Client: My target is a bacterial Knr4/Smi1-like domain-containing protein: MSVNIEKIIQLQKRLNVIFPQLYFDFLCEIEDGDVFEVEGSGICIYSCSDLEERNQTYQINEFEPNYFLIGQDGDLGYFVKTDSPDDNSIFSNDLGALGSLEMKKEANDIFDFAKGILLIDR

The starting design is a 69-residue minibinder: MSERERELIEEYFETNIEILLDKTRAKGSEEEFGRGADPLKEINAKILGRTLEEMEEFVEEVVEKRERQ

Predicted complex (target, then binder):
């Protein structure tokens, strides 16, 4: 278990959200302060230190209050659901159209997502 | 799993229960708290190697402590 667990606990308290369990596990495993690049793609997954600022910048609380922004590829954002700790799904949406378009499920969990194992034939 | 890791996992579980309690009290729904707590108990029972009954006792202690505050 990395030193990030205490930092994640404080982040969740500050933001008043419950993360999916596997996403919490992933945050505990990655190095904080660096973007995690998904191999073979332009997708970047934020580290714990960037999460609050990224969600503030895109006003996720206002436009998608049941989701939390965890990464992006240009104008395409990637999300987890909040307050559903047993739903580990990863979703995408156009950052320019939040609140207007439905979320698209992209992966069953963050570990599959980080390896580029995406849902092609939903 | 080390004792330090176990303590942090318990703190995380406690944190999620407290967040859930605060959110469901704002709505006045004890039933919604129970439904939300079930997956947290199941997940953490597996991680900590405990029974669901032991996790329920933990939840009750967290709720009682929070209500005294």
């Amino acid at each position: 278990m990395s030193v990030n667990i205490e930092k994640i606990i404080q982040l969740q308290k500050r933001l008043n959200v419950i993360f999916p369990q596997l996403y919490f596990d992933f945050l505990c495993e990655i190095e904080d302060g660096d973007v995690f690049e998904v191999e073979g793609s332009g997708i970047c997954i934020y580290s714990c230190s960037d999460l609050e600022e990224r969600n503030q910048t895109y006003q996720i609380n206002e436009f998608e209050p049941n989701y939390f922004l965890i990464g992006q590829d240009g104008d395409l954002g990637y999300f987890v659901k909040t307050d559903s700790p047993d739903d580990n799904s990863i979703f995408s949406n156009d950052l320019g159209a939040l609140g207007s378009l439905e979320m698209k499920k992209e992966a069953n969990d963050i570990f599959d997502f980080a390896k580029g194992i995406l849902l092609i034939d939903r | 799993m080390s004792e330090r890791e176990r303590e942090l996992i318990e703190e995380y579980f406690e944190t999620n229960i407290e967040i859930l309690l605060d959110k469901t009290r704002a709505k006045g729904s004890e039933e919604e708290f129970g439904r939300g707590a079930d997956p947290l108990k199941e997940i953490n029972a597996k991680i900590l190697g405990r029974t669901l009954e032991e996790m329920e006792e933990f939840v009750e202690e967290v709720v009682e402590k929070r209500e005294r505050q």

How does it sit?

Consultant: Its first helix lays Leu8, Tyr12 and Thr15 along the target helix bearing Ile5, Ile9 and Gln12, while binder Ile19 and Lys23 meet the loop that follows. Its second helix rests against target Gln21, Pro85 and Asp86. All structures and outcomes here are computed, with nothing measured experimentally.

Client: What happens with glutamate 11 to aspartate plus isoleucine 19 to arginine?

Consultant: Predicted affinity falls sharply. Binder Glu11 originally touches target Ile9, and Ile19 nestles against target Gln12, Asn16, Val17 and Ile18. The variant has no reliable placement. Arginine may suit that partly greasy patch poorly, but neither mutation is isolated.

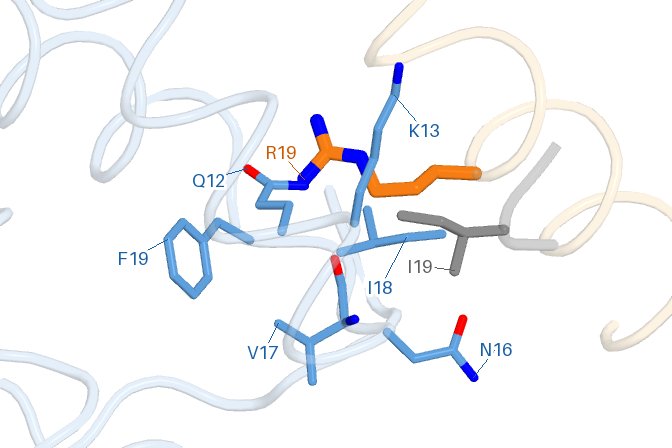
Isoleucine 19 to arginine, overlaid on the earlier pose near target Val17 and Ile18, with the old side chain gray, the new orange and target residues blue. These views use one predicted model apiece and draw its polar contacts as dashes; some don't hold up in repeat predictions, and the text doesn't count them.

Client: Arginine 35 to glutamate, with threonine 51 to serine?

Consultant: The pair comes out behind in the prediction. Neither position, in the second helix and a loop respectively, steadily touches the target before or after, so contacts don't explain it.

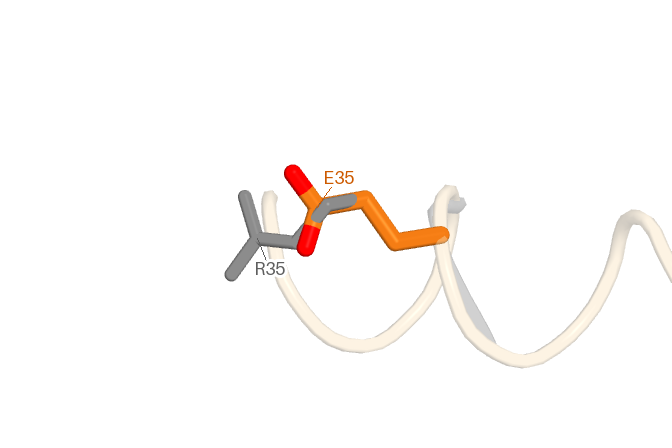
Arginine 35 to glutamate, with no target residue close enough to draw.

Client: Asparagine 16 to glutamine and proline 39 to isoleucine?

Consultant: The modelled interaction gets stronger, making this variant the incumbent, the design to build on. Binder Gln16 keeps target Ile18 but lacks the old hydrogen bond to target Gln12. Binder Ile39 reaches target Pro85 as well as Asp86. Replacing proline may also steady the helix, though either mutation could be responsible.

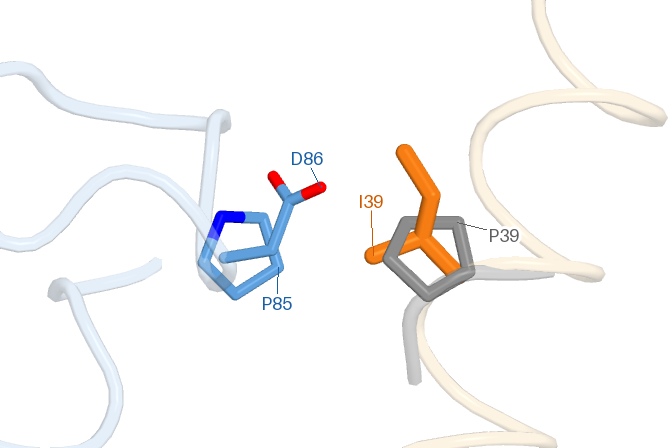
Proline 39 to isoleucine beside target Pro85 and Asp86.

Client: Tyrosine 12 to asparagine?

Consultant: Predicted affinity rises, and the mutation joins the incumbent. Like tyrosine, Asn12 touches target Ile9 and Phe24 and hydrogen-bonds to target Gln12. Binder Gln16 now bonds to that glutamine too, and binder Ile19 touches it, suggesting that the smaller side chain lets its neighbours settle closer.

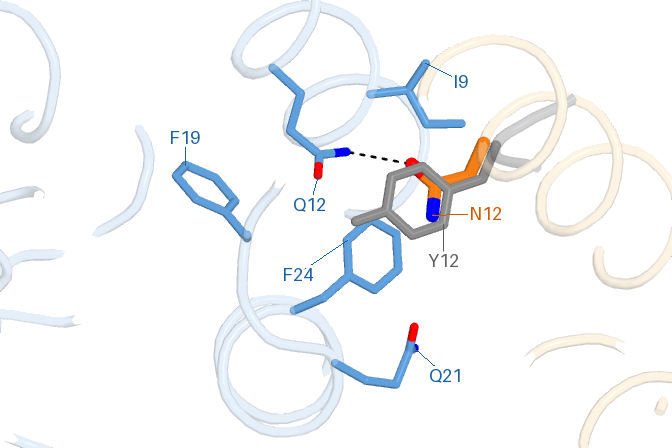
Tyrosine 12 to asparagine among target Ile9, Gln12 and Phe24.

Client: How about glutamate 5 to glutamine with asparagine 12 to alanine?

Consultant: The calculation disfavors it. Binder position 5 gives up only a glancing contact with target Ser2. Ala12 retains the packing, but binder positions 12 and 16 both lose their hydrogen bonds to target Gln12, plausibly the greater cost.

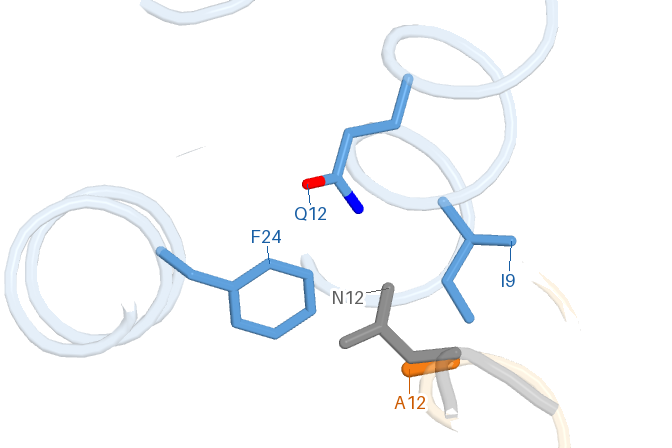
Asparagine 12 to alanine facing target Ile9, Gln12 and Phe24.

Client: Leucine 8 to glutamine and isoleucine 43 to leucine?

Consultant: The modelled interaction weakens. Binder position 8 keeps target Ile5 but loses target Glu6, whose salt bridge to binder Arg4 also goes. On the second helix, Leu43 keeps target Pro85 but loses Gln21 and Asp86. Either loss could matter.

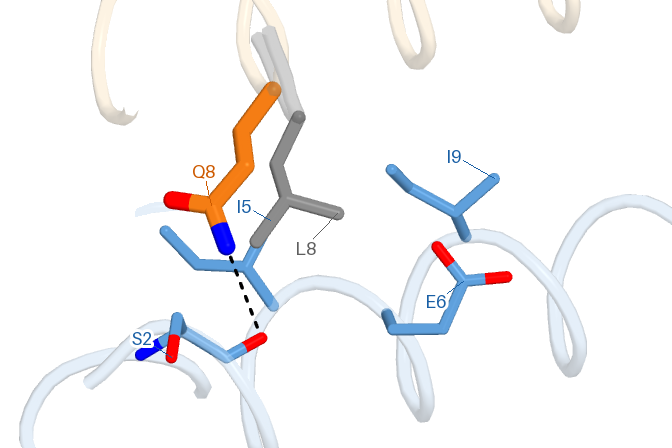
Leucine 8 to glutamine near target Ile5, Glu6 and Ile9.

Client: Isoleucine 39 back to proline, plus isoleucine 47 to phenylalanine?

Consultant: This lands far behind the incumbent in the prediction. The positions still touch target Asp86 and Gln21 respectively, though binder Gln16 loses its hydrogen bond. Proline may strain the helix, or the ring may fit awkwardly; contacts alone hardly explain so large a drop.

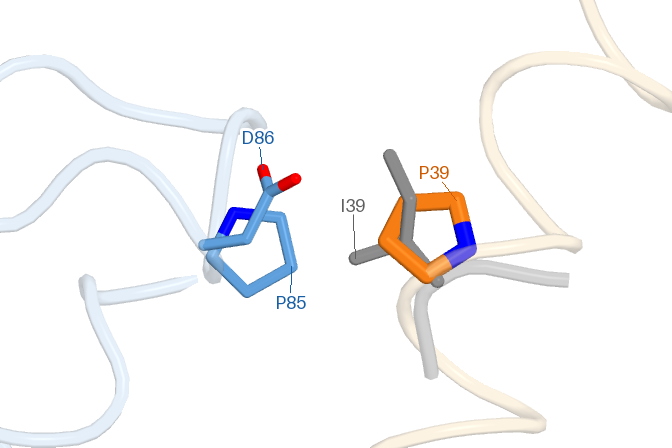
Isoleucine 39 to proline beside target Pro85 and Asp86.

Client: Glutamate 5 to alanine with isoleucine 19 to leucine?

Consultant: Predicted affinity falls. Ala5 sits clear of the target, Leu19 loses target Val17, and binder Gln16 lets go of target Gln12 and Ile18. Isoleucine's branching may fit this loop better, although the pairing leaves that uncertain.

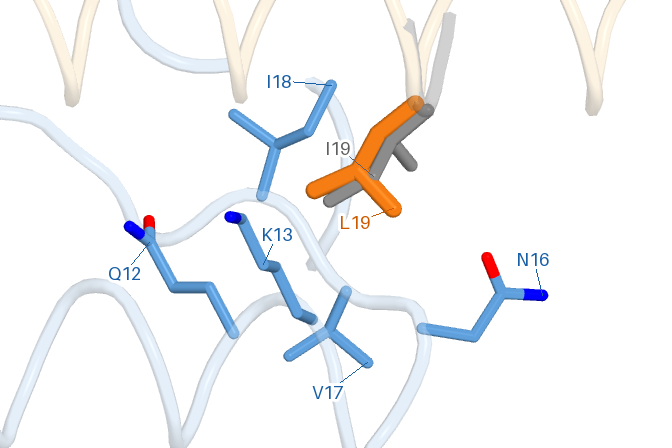
Isoleucine 19 to leucine near target Asn16, Val17 and Ile18.

Client: What does leucine 8 to arginine do?

Consultant: It makes the modelled interaction much weaker. Arg8 touches target Ile5 but loses Glu6 despite the opposite charge, and binder Gln16 loses its hydrogen bond. Taken with the glutamine variant, this suggests the site prefers hydrophobic packing.

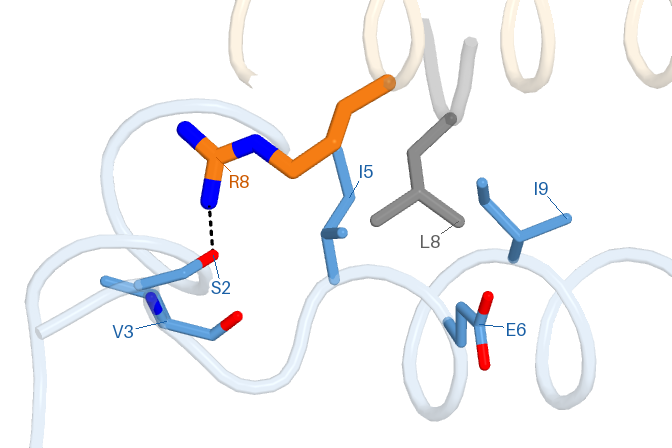
Leucine 8 to arginine near target Ile5, Glu6 and Ile9.

Client: And glutamate 5 to arginine?

Consultant: Predicted affinity is essentially unchanged, so the incumbent stays. Where Glu5 grazes target Ser2, Arg5 leans on target Ile5. Tolerating a charge reversal suggests that this position is peripheral.

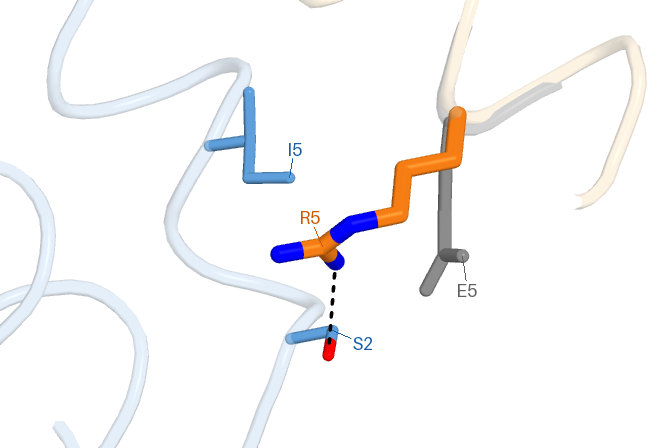
Glutamate 5 to arginine beside target Ser2 and Ile5.

Client: Lysine 23 to arginine?

Consultant: That is disfavored by the calculation. Binder Lys23 lies against target Asn16 and Asp83, bonding to the former's backbone and forming a salt bridge with the latter. Arginine bonds to the backbones of target Asn16 and Thr82 but loses the packing and the bridge. Geometry apparently matters alongside charge.

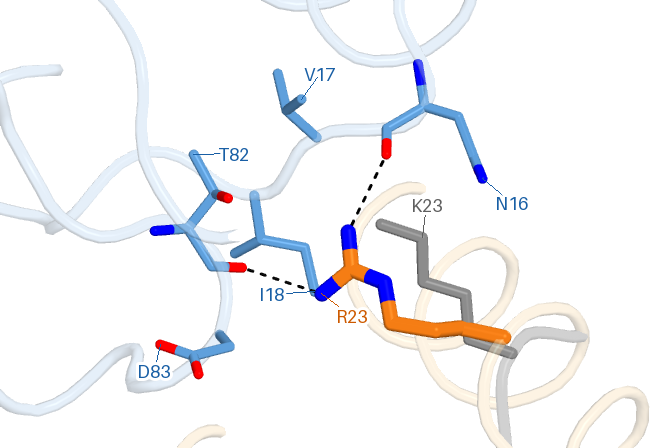
Lysine 23 to arginine near target Asn16, Thr82 and Asp83.

Client: Threonine 15 to arginine?

Consultant: Predicted affinity drops steeply. Binder Thr15 fits against target Ile9 and Lys13, whereas arginine reaches target Ile18 and the Val17 backbone, and the binder shifts. The original seat probably lacks room for a long side chain.

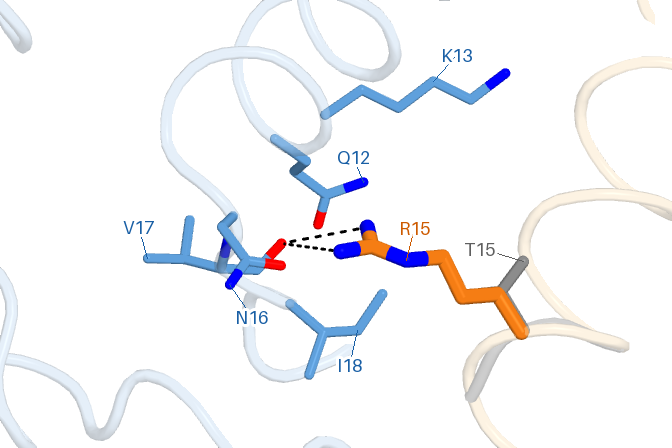
Threonine 15 to arginine near target Lys13, Val17 and Ile18, with the old binder overlaid on the new pose.

Client: Asparagine 12 to leucine?

Consultant: It trails the incumbent in the prediction. Leucine still touches target Ile9 and Phe24, but target Gln12 loses both hydrogen bonds and its contact with binder Ile19. Considering tyrosine and alanine too, this position seems to need both compactness and hydrogen bonding.

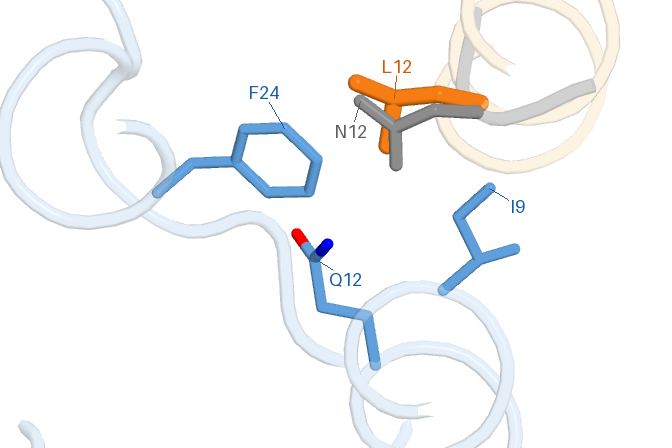
Asparagine 12 to leucine among target Ile9, Gln12 and Phe24.

Client: Leucine 8 to tyrosine together with isoleucine 19 to histidine?

Consultant: The calculation strongly disfavors them and finds no dependable placement. Rings replace the aliphatic side chains that meet target Ile5 and the Val17 loop, perhaps spoiling both fits, but their effects cannot be separated.

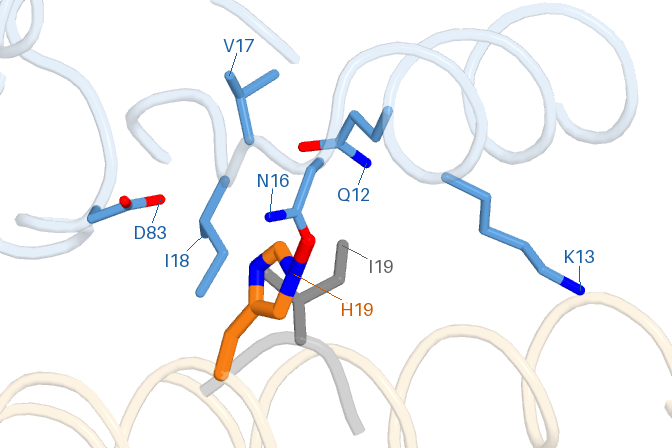
Isoleucine 19 to histidine near target Asn16, Val17 and Ile18.

Client: Isoleucine 39 to asparagine and isoleucine 43 to leucine?

Consultant: The modelled interaction gets weaker. Asn39 adds a hydrogen bond to target Asp86, but Leu43 again loses target Gln21 and Asp86, and binder Gln16 loses its bond. The added polar contact seemingly cannot compensate.

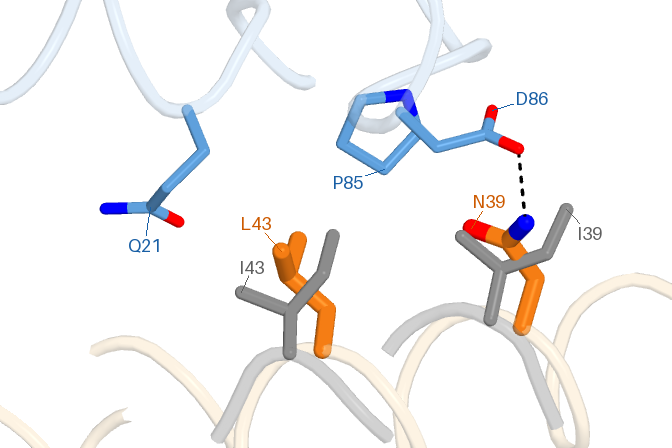
Isoleucine 43 to leucine and isoleucine 39 to asparagine by target Gln21, Pro85 and Asp86.

Client: Glutamate 5 to lysine, with glycine 36 to glutamine?

Consultant: Predicted affinity declines. Lys5 touches target Ile5, and Gln36, unlike glycine, reaches target Pro85 and the Asp83 backbone. However, binder Lys23 loses its salt bridge to that aspartate, and binder Gln16 its hydrogen bond. The new glutamine may displace a more useful partner.

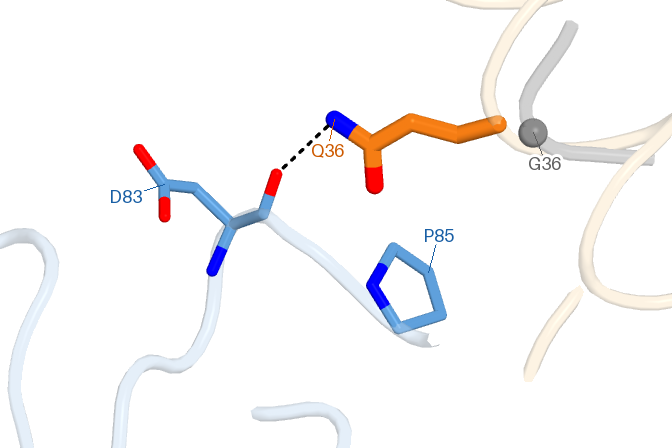
Glycine 36 to glutamine beside target Asp83 and Pro85.

Client: Isoleucine 19 to phenylalanine?

Consultant: It comes out far behind in the prediction. The ring keeps target Val17 and Ile18 but trades Gln12 and Asn16 for Asp83. The binder shifts, and its Thr15 leaves target Ile9 and Lys13. Phenylalanine is hydrophobic too, but probably too bulky.

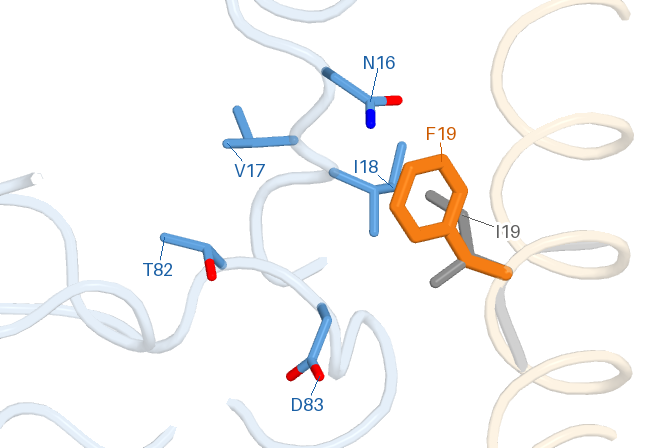
Isoleucine 19 to phenylalanine near target Val17, Ile18 and Asp83, with the old binder overlaid on the new pose.

Client: Isoleucine 39 to lysine plus isoleucine 43 to methionine?

Consultant: The calculation favors the incumbent. Lys39 adds a salt bridge to target Asp86, and Met43 keeps isoleucine's partners, but binder Gln16 loses its bond. That loss, or the cost of ordering two flexible side chains, may outweigh the bridge.

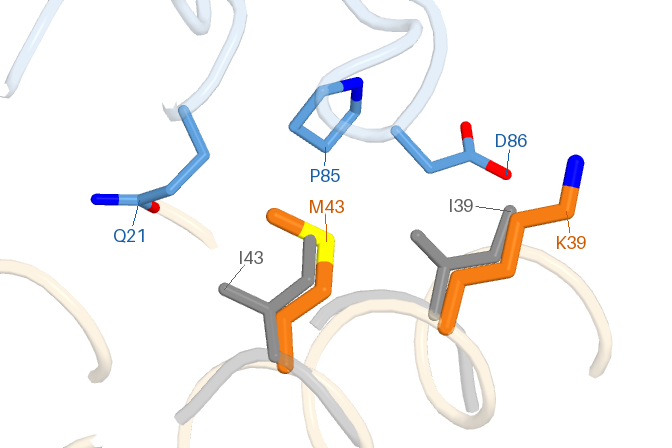
Isoleucine 43 to methionine and isoleucine 39 to lysine by target Gln21, Pro85 and Asp86.

Client: Isoleucine 39 to asparagine with isoleucine 47 to tyrosine?

Consultant: Predicted affinity falls. Both retain their packing and add hydrogen bonds, to target Asp86 and Asp25 respectively, while binder Gln16 loses its bond to target Gln12. The new bonds may scarcely repay the cost of shedding water.

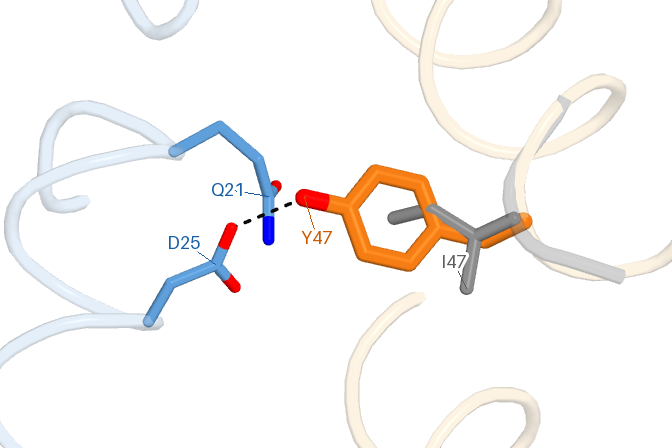
Isoleucine 47 to tyrosine beside target Gln21 and Asp25.

Client: Which design is best overall?

Consultant: The one carrying tyrosine 12 to asparagine, asparagine 16 to glutamine and proline 39 to isoleucine. It is far ahead of the start in the prediction, with a confidently modelled interface.

Its sequence is: MSERERELIEENFETQIEILLDKTRAKGSEEEFGRGADILKEINAKILGRTLEEMEEFVEEVVEKRERQ

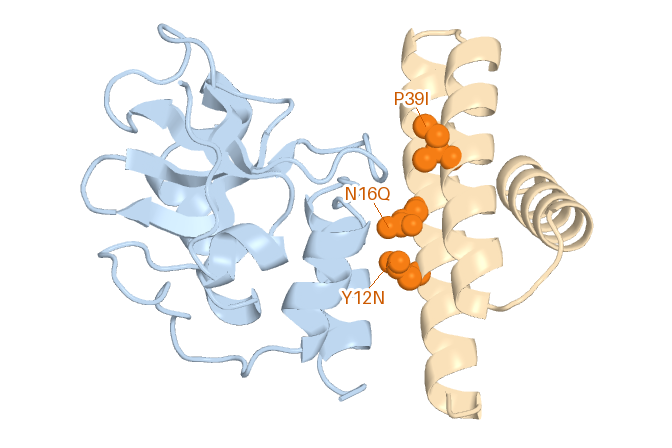
The final complex, with the target pale blue, the binder pale orange and side chains that differ from the start as orange spheres.

Client: So what does this target want from a binder?

Consultant: On the binder's first helix, the predictions favor aliphatic Leu8 against target Ile5, compact Thr15 against target Ile9 and Lys13, and branched Ile19 against the loop at target Val17. Polar binder residues Asn12 and Gln16 both hydrogen-bond to target Gln12, while binder Arg4 and Lys23 pair with target Glu6 and Asp83. On the second helix, they favor isoleucines at 39, 43 and 47, which with binder Leu40 cover target Gln21, Pro85 and Asp86, though that evidence comes from paired mutations.

They disfavor arginine at binder positions 8, 15 and 23, rings at 19, and bulky or nonpolar side chains at 12. Extra hydrogen bonds and salt bridges bring no predicted gain in variants that also give up the central contacts.